User: The target is a DUF4232 domain-containing protein from Streptomyces, and the binder is a 94-residue miniprotein.
Target sequence: MNYMVLEVNNHAGVDCNMPGFPRLRFDDAQAATPVYEDSKPQAVVTLAPGETAYAAIRTSSADGSGQNGYKATSLEVFLEGSDDSKSVELPGGSVYIDENAQVTYWQSDLSNALD
Starting binder sequence: GYYVEVEPLEVDGDRVKLRVRVFDENDLDKELMVKELYVDVKNRRVEVDGDSYVMNKLSEVKSVDELIELFKKKLSTNPAQQLLGFLSFILRLV

Folding the sequences together gives this model.
């Protein structure tokens, strides 16, 4: 399994704009996970109270061609324009990550995030 | 934008409990949300709704008045984006 989906839900009482893509730091990685530029939506996603947005994460190459892979046990998420961070629980406690990892821009629809 | 009131409810050293009220800038009778924030200035953590996150700007705060102004500024533009505590994140396997 080399794909995950990051879901974000707005539980504030006001709309939330979700520009760009999530910055992801697995463990103490020195650089954030690169973005898949072709996933850029036509318009910035806006979440009304209770709505969810999605970003797909490819953690590694499916064919084993990736290099410098390791087992990450933590993930921090940063949003566009902020150095505030929130820890996000990894399914099963860990995930294999390599240098072919990519993340999409925020999407309003799960099917768009998985394309 | 929004009009924001920030009220300190408790101050215990570096830990401050704040009540935040967010109003429609064009209708101050319209209260859009109210939240209580638990701020640990020393450890740069903010807790809201039982969940916490790191806010590195807290390292620059020298007083309760500065803390109040920081949150007023952050919340007046885009409260949900500016406070990670208003966003829930879940990773799912595909």
């Amino acid at each position: 399994m080399n794909y995950m989906v990051l879901e974000v839900n707005n539980h504030a009482g006001v709309d939330c704009n979700m520009p760009g893509f999530p910055r992801l730091r697995f463990d103490d990685a020195q650089a954030a996970t690169p973005v898949y530029e072709d996933s850029k939506p036509q318009a910035v996603v806006t979440l009304a109270p209770g709505e969810t947005a999605y970003a797909a994460i490819r953690t590694s190459s499916a064919d084993g061609s990736g290099q410098n892979g390791y087992k990450a046990t933590s993930l921090e998420v940063f949003l566009e324009g902020s150095d505030d961070s929130k820890s996000v629980e990894l399914p099963g406690g860990s995930v294999y990550i390599d240098e072919n990892a990519q993340v999409t821009y925020w999407q309003s629809d799960l099917s768009n995030a998985l394309d | 934008g929004y009009y924001v009131e920030v009220e300190p409810l408790e101050v215990d050293g570096d830990r401050v409990k704040l009540r935040v009220r967010v109003f429609d800038e064009n209708d101050l009778d319209k209260e859009l949300m109210v939240k209580e924030l638990y701020v640990d200035v020393k450890n740069r953590r903010v807790e809201v709704d039982g969940d916490s996150y790191v806010m590195n700007k807290l390292s620059e705060v020298k007083s309760v008045d500065e803390l109040i102004e920081l949150f007023k500024k952050k919340l007046s533009t885009n409260p949900a984006q500016q406070l990670l505590g208003f966003l829930s994140f879940i990773l799912r396997l595909v």
Every pose and every binding outcome discussed here comes from a structure prediction model; none was measured in an assay. The first trial makes one swap in the starting binder, I90K. What was Ile90 doing?

Advisor: Ile90 sits in the binder's last strand, which runs alongside a strand of the target. Its backbone pairs with the backbone of the target's Glu7, and its side chain has no listed contact with the target. With Lys90, the binder is predicted to bind more tightly, so I90K is carried forward and becomes the parent. The backbone pairing with Glu7 is unchanged and no new contact appears, so the contacts don't explain the gain. One possibility is that a positive charge is welcome in the neighbourhood of the acidic Glu7.

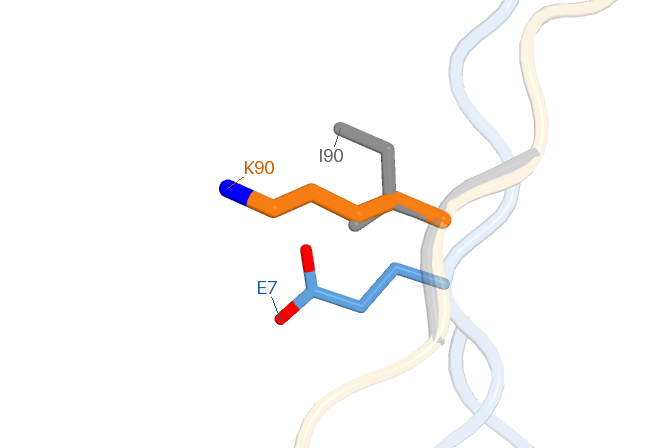
I90K on the binder, drawn with the target's Glu7; the old side chain is gray, the new one orange and the target's residues blue. Only one of the repeated predictions is pictured each time, with dashes for its possible hydrogen bonds; the description keeps to bonds found in a majority of the models.

User: Next, Q82H/L84I goes into that parent. Where are these two?

Advisor: Both are in the loop just before the last strand. Gln82 only grazes the target's Asp84. Leu84 does more: its side chain lies against the target's Leu79, Asp84, Ser85 and Lys86, and its backbone hydrogen-bonds to Lys86. With both swaps in place, the modelled interface improves, and the pair joins the parent. His82 has no lasting contact with the target. Ile84 keeps Leu79, Asp84, Ser85 and the backbone hydrogen bond, giving up only its side-chain contact with Lys86, while the binder's Leu87 gains the target's Met18. Ile is as greasy as Leu, so it still suits Leu79, but this trial can't say which swap helped.

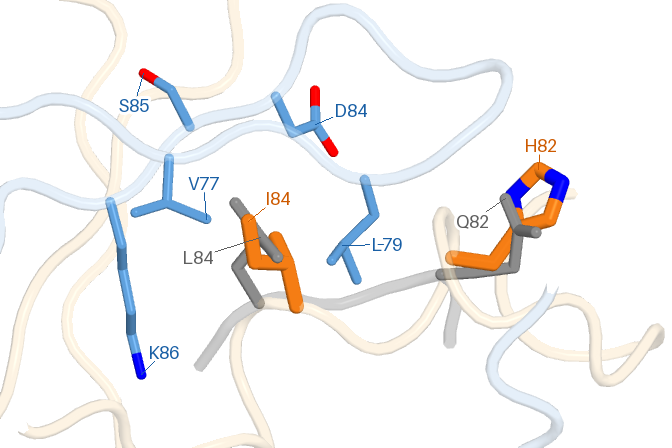
L84I and Q82H on the binder, with the target's Val77, Leu79, Asp84, Ser85 and Lys86.

User: What about three lysines at once, V54K/R92K/L93K?

Advisor: Val54, in the fifth strand, shares a backbone hydrogen bond with the target's Ser85. Arg92, in the last strand, pairs backbone to backbone with the target's Val5 and forms a salt bridge with Glu7. Its neighbour Leu93 rests on the target's Met4 and Pro91. Predicted binding is unchanged, so the parent stays as it was. Lys54 keeps its backbone bond, and Lys92 keeps everything Arg92 had, as expected when one positive residue replaces another. Lys93 holds on to Pro91 but loses Met4, with no visible cost to the trio as a whole.

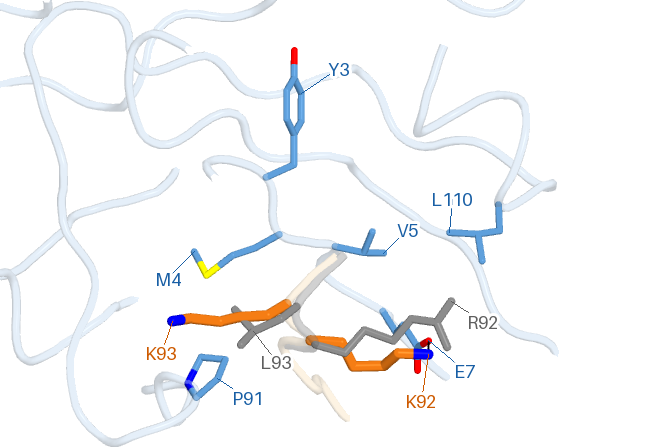
R92K and L93K on the binder, with the target's Tyr3, Met4, Val5, Glu7, Pro91 and Leu110.

User: Now A80L/Q81T/F86T, all in the loop before the last strand. What do the originals touch?

Advisor: Ala80 sits against the target's Cys16. Gln81 has only glancing contact with the target's Leu79 to Ser82 stretch. Phe86 lays its ring on the target's Ala12 and pairs through its backbone with His11. Computed binding goes down sharply, and the parent is kept. Leu80 loses Cys16, and Thr81 finds nothing steady. Thr86 still reaches Ala12 and even adds backbone hydrogen bonding, so hydrogen bonds are not what is missing there. Losing the large, greasy ring of Phe86 may be part of the damage, though three swaps came together.

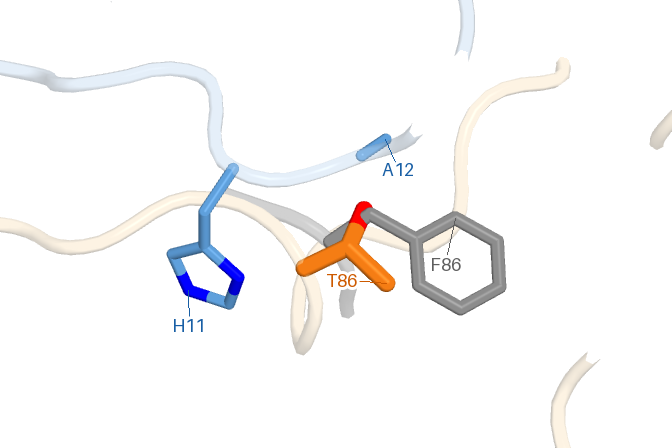
F86T on the binder, with the target's His11 and Ala12.

User: Would a greasy replacement at 86 behave differently? The next trial is M55R/F86I.

Advisor: Met55, in the fifth strand, leans on the target's Asp84; Phe86 is again the residue over Ala12. This pair is also predicted to impair binding badly, and the parent remains. Arg55 does form a salt bridge with Asp84, but the binder's Lys74 loses its own salt bridge with that same residue, so the charge gain is largely a trade. Ile86 still touches Ala12 but no longer pairs with His11. Ile is greasy but has no aromatic ring, which may be why it falls short, although the two swaps can't be separated.

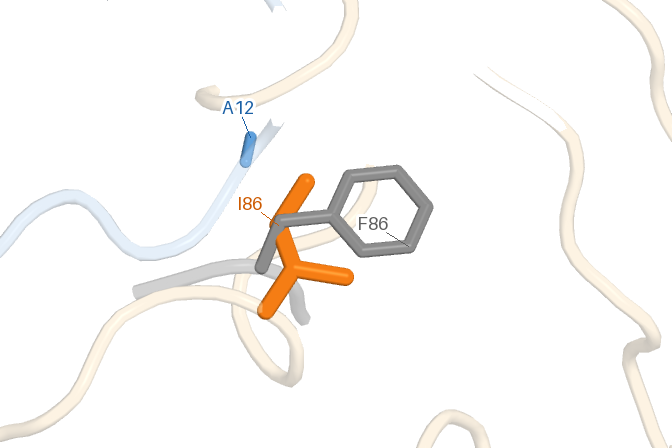
F86I on the binder, with the target's Ala12.

User: And two large aromatics side by side, A80W/Q81Y?

Advisor: The starting points are the same as before: Ala80 against the target's Cys16, and Gln81 making only passing contact. Here too the predicted loss is large, and the swaps are dropped. Trp80 leaves Cys16, contacts Pro19 and hydrogen-bonds to the backbone of the target's Asn17. Tyr81 settles on nothing. A big, rigid ring may fit poorly where tiny Ala80 was, but with both positions changed, that remains a guess.

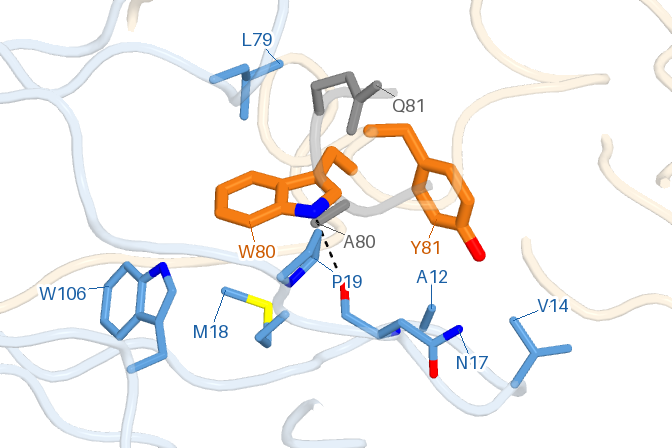
A80W and Q81Y on the binder, with the target's Ala12, Val14, Asn17, Met18, Pro19, Leu79 and Trp106.

User: The next trial is G85Q/R92L. Does either residue matter much in the parent?

Advisor: Gly85 has only a slight contact with the target's Lys86. Arg92 has the salt bridge with Glu7, along with its backbone pairing to Val5. The modelled interface deteriorates severely, and the parent stands. Gln85 still only brushes Lys86. Leu92 keeps the backbone pairing and some contact with Glu7, but it has no charge, so the salt bridge is gone. That loss is a likely contributor, especially as Lys92, which kept the charge, was tolerated. A share from G85Q can't be excluded.

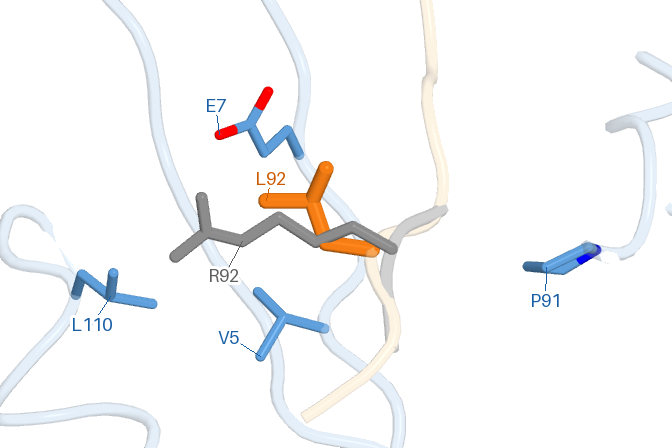
R92L on the binder, with the target's Val5, Glu7, Pro91 and Leu110.

User: A80R comes alone. What does it tell us about position 80?

Advisor: It tests the position without any partner swap, replacing Ala80 and its contact with the target's Cys16. Predicted binding is about the same, so A80R is not carried forward. Arg80 reaches Asn17 instead, and the binder's His82 takes up the contact with Cys16. Size alone is therefore not forbidden at 80; a long, flexible side chain may simply find room where a stiff ring does not.

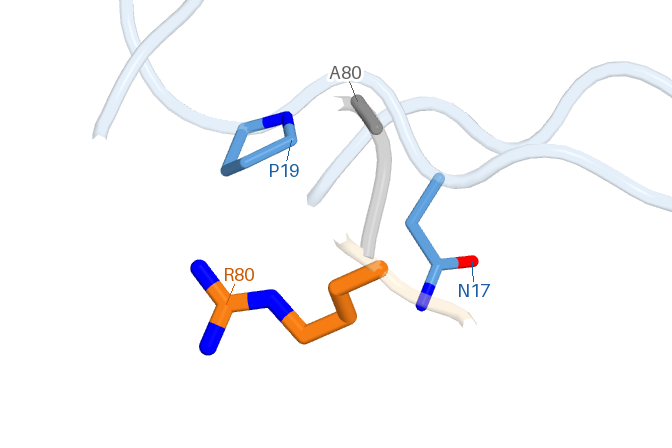
A80R on the binder, with the target's Asn17 and Pro19 and the old binder laid onto the new pose.

User: Then Y2R/P79N/I84S. What is at stake?

Advisor: Tyr2, in the first strand, rests on the target's Val14. Pro79 has no steady contact. Ile84 covers the target's Leu79, Asp84 and Ser85, with its backbone hydrogen-bonded to Lys86. The trio is predicted to bind more weakly, and the parent is unchanged. Arg2 still meets Val14, Asn79 just grazes Asn17, and the binder's Asn78 gains a backbone pairing with Asn17. Ser84 hydrogen-bonds to Asp84 but loses Leu79, Ser85 and the bond to Lys86. Ser is small and polar, a poor stand-in for Ile beside a greasy Leu, which may explain some of the loss.

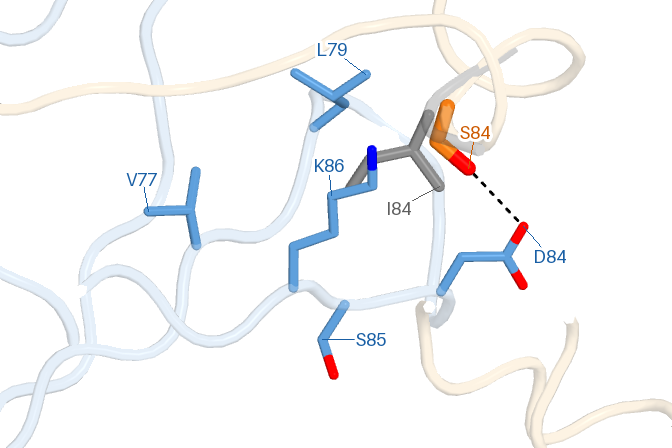
I84S on the binder, with the target's Val77, Leu79, Asp84, Ser85 and Lys86.

User: Next come two tryptophans, M33W/L91W. What do the old side chains cover?

Advisor: Met33, in the third strand, touches the target's Ala12 and Gly13. Leu91, in the last strand, is buried among Met4, Leu6, Leu75, Val88, Leu90 and Pro91 of the target. Computed binding goes down, so neither Trp is kept. Trp33 trades Ala12 for Val14. Trp91 actually gains contacts, with Val5, Ile57 and the backbone of Glu89, while losing Leu90. Nearby, however, the binder's Leu93 loses Met4, and Val94 loses Tyr3 and Met4. The larger ring may be crowding its neighbours out of place.

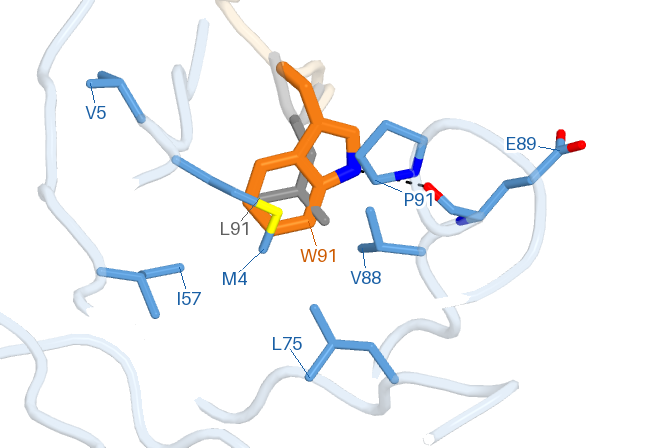
L91W on the binder, with the target's Met4, Val5, Ile57, Leu75, Val88, Glu89 and Pro91.

User: M55I/A80P/L87F changes three spots. What does Leu87 do?

Advisor: Leu87 begins the last strand. It touches the target's Val8, Asn10, Cys16 and Met18, and its backbone hydrogen-bonds to Lys86. Met55 is on Asp84 and Ala80 on Cys16, as before. The outcome is a predicted weakening, and the parent holds. Yet every old contact survives: Ile55 stays on Asp84, Pro80 adds Val14, and Phe87 adds Leu79. The contacts don't explain this result, and they give no basis for blaming one swap.

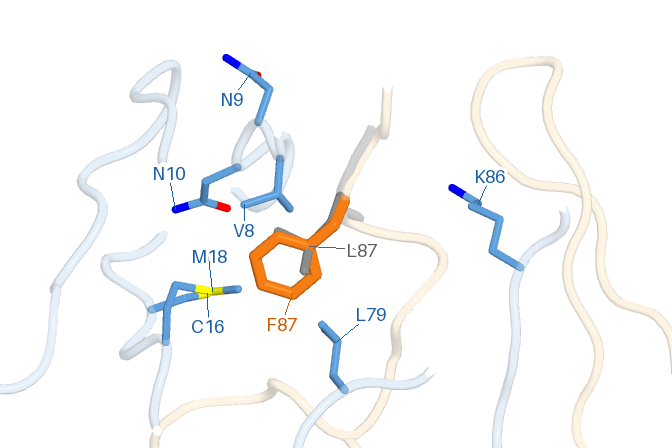
L87F on the binder, with the target's Val8, Asn9, Asn10, Cys16, Met18, Leu79 and Lys86.

User: V54Y/M55S/Q81F puts an aromatic at 81 again, this time beside Ala80. What happens?

Advisor: In the parent, Val54 pairs through its backbone with the target's Ser85, Met55 leans on Asp84, and Gln81 makes only weak contact. The new trio is predicted to improve binding, and all three swaps enter the parent. Tyr54 keeps the pairing with Ser85, and Ser55 hydrogen-bonds to Asp84. Phe81 now lies against Met18, Pro19, Leu79 and Glu80. The binder's Asn78 also gains a hydrogen bond to the backbone of Asn17, though Asn56 loses its bond to the backbone of Asp83. A greasy ring suits Met18, Pro19 and Leu79, so Phe81 is a plausible source of the gain, but not a proven one.

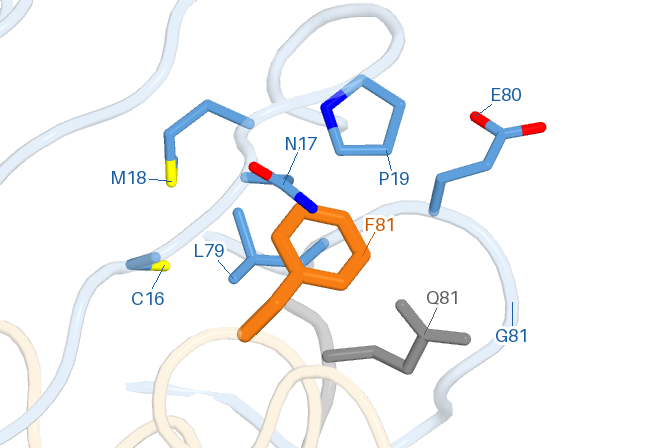
Q81F on the binder, with the target's Cys16, Asn17, Met18, Pro19, Leu79, Glu80 and Gly81.

User: Can Tyr54 be tested alone? The next trial is Y54G.

Advisor: It can, since nothing else changes. Tyr54's only listed contact is the backbone pairing with the target's Ser85. Without its side chain, the binder is predicted to bind more weakly, so Tyr54 stays in the parent. Gly54 keeps the pairing, but the binder's Lys35 loses a hydrogen bond to the backbone of His11. Gly is flexible and may hold the strand less firmly, an indirect effect that would fit a side chain with no target contact of its own.

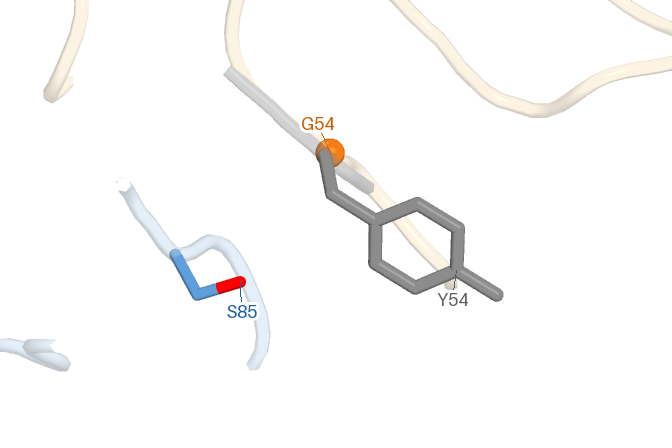
Y54G on the binder, with the target's Ser85.

User: I84L reverses an earlier swap. Does Ile84 still earn its place?

Advisor: In the current parent, Ile84 touches the target's Leu79 and Ser85. Going back to Leu reduces predicted binding, so Ile84 remains. Locally, Leu84 looks richer, adding Asp84 and a backbone hydrogen bond to Lys86. Elsewhere, the binder's Lys35 and Asp49 both lose their hydrogen bonds with His11, which may outweigh that. This is the cleanest evidence for Ile over Leu at 84, at least in this parent.

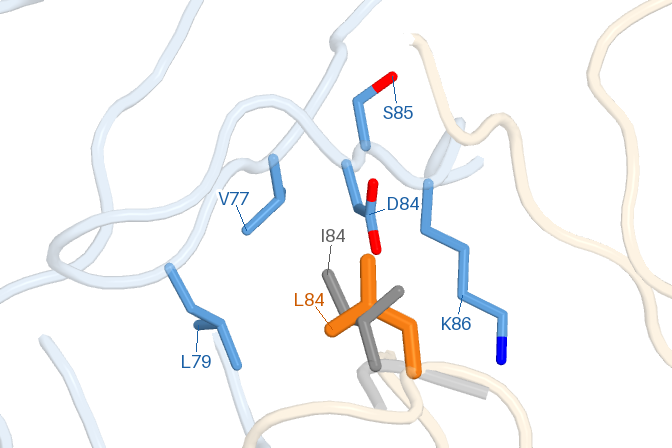
I84L on the binder, with the target's Val77, Leu79, Asp84, Ser85 and Lys86.

User: Now the end of the chain, V94T. What does Val94 hold?

Advisor: Val94, the binder's last residue, touches the target's Tyr3, Met4, Val5 and Leu114. Predicted binding barely moves, and the parent is retained. Thr94 keeps only Val5, while the binder's Leu87 gains a backbone hydrogen bond to His11. The contacts lost at this chain end are probably worth little, or are offset elsewhere.

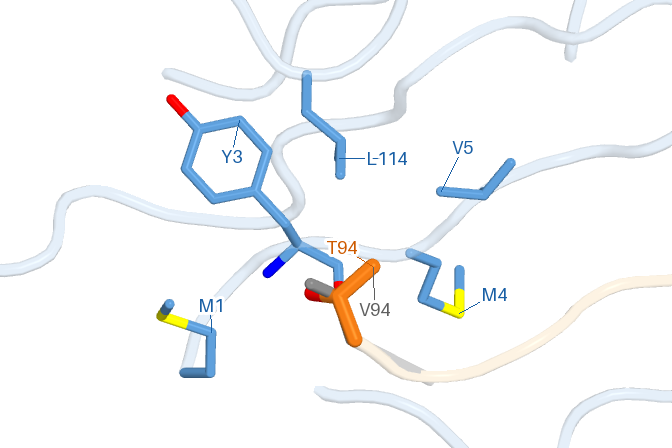
V94T on the binder, with the target's Met1, Tyr3, Met4, Val5 and Leu114.

User: And L32V/G85D/F86L?

Advisor: Leu32, in the third strand, touches the target's Val14. Gly85 hydrogen-bonds through its backbone to His11, and Phe86 covers Ala12 while pairing with His11. The modelled interface deteriorates, and the parent survives. Val32 keeps Val14. Asp85 gains a salt bridge with Lys86 but loses the bond to His11. Leu86 keeps Ala12 and part of its hydrogen bonding, while the binder's Met33 loses Ala12 and Gly13. Replacing the ring of Phe86 may again be costly, but the new charge at 85 can't be cleared.

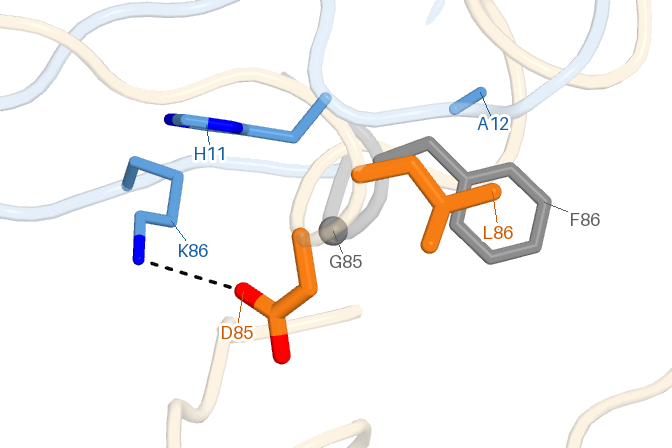
F86L and G85D on the binder, with the target's His11, Ala12 and Lys86.

User: Which design comes out best overall?

Advisor: The parent that came out of V54Y/M55S/Q81F. It carries those three swaps plus I90K and Q82H/L84I, and is predicted to bind far more tightly than the starting binder.
Best design sequence: GYYVEVEPLEVDGDRVKLRVRVFDENDLDKELMVKELYVDVKNRRVEVDGDSYYSNKLSEVKSVDELIELFKKKLSTNPAFHLIGFLSFKLRLV

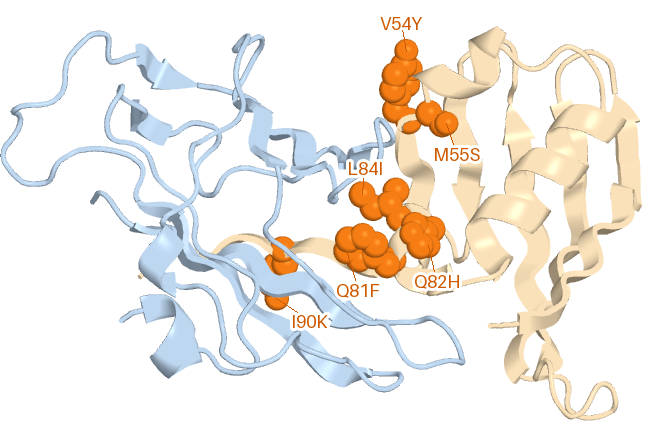
The whole complex, target pale blue and binder pale orange, with the side chains that differ from the start as orange spheres.

User: So what does this target want from a binder?

Advisor: The predictions favor a last strand that pairs with the target's edge from Val5 to Asn9. On it, Phe89 and Leu91 fill greasy ground around the target's Leu6, Val8, Leu75 and Val88. Phe89 was never varied, and Trp91 lost only in company with Trp33. Position 92 favors a positive charge facing Glu7: Lys was tolerated among other swaps, and Leu was in a pair that failed. Lys90 is favored over Ile, for reasons the contacts don't show.

In the loop before that strand, Phe86 over Ala12 looks important, since Thr, Ile and Leu all sat in losing combinations. Ile84 is favored over Leu beside Leu79. Phe81 suits the patch of Met18, Pro19 and Leu79, although its gain arrived with two other swaps. Position 80 accepts Ala or Arg, and Trp there is suspect.

In the fifth strand, Tyr54 is favored over Gly, and Ser55 can hydrogen-bond to Asp84. The predictions also caution against counting contacts: several swaps gained some locally and still weakened the computed interface, often as neighbours lost theirs.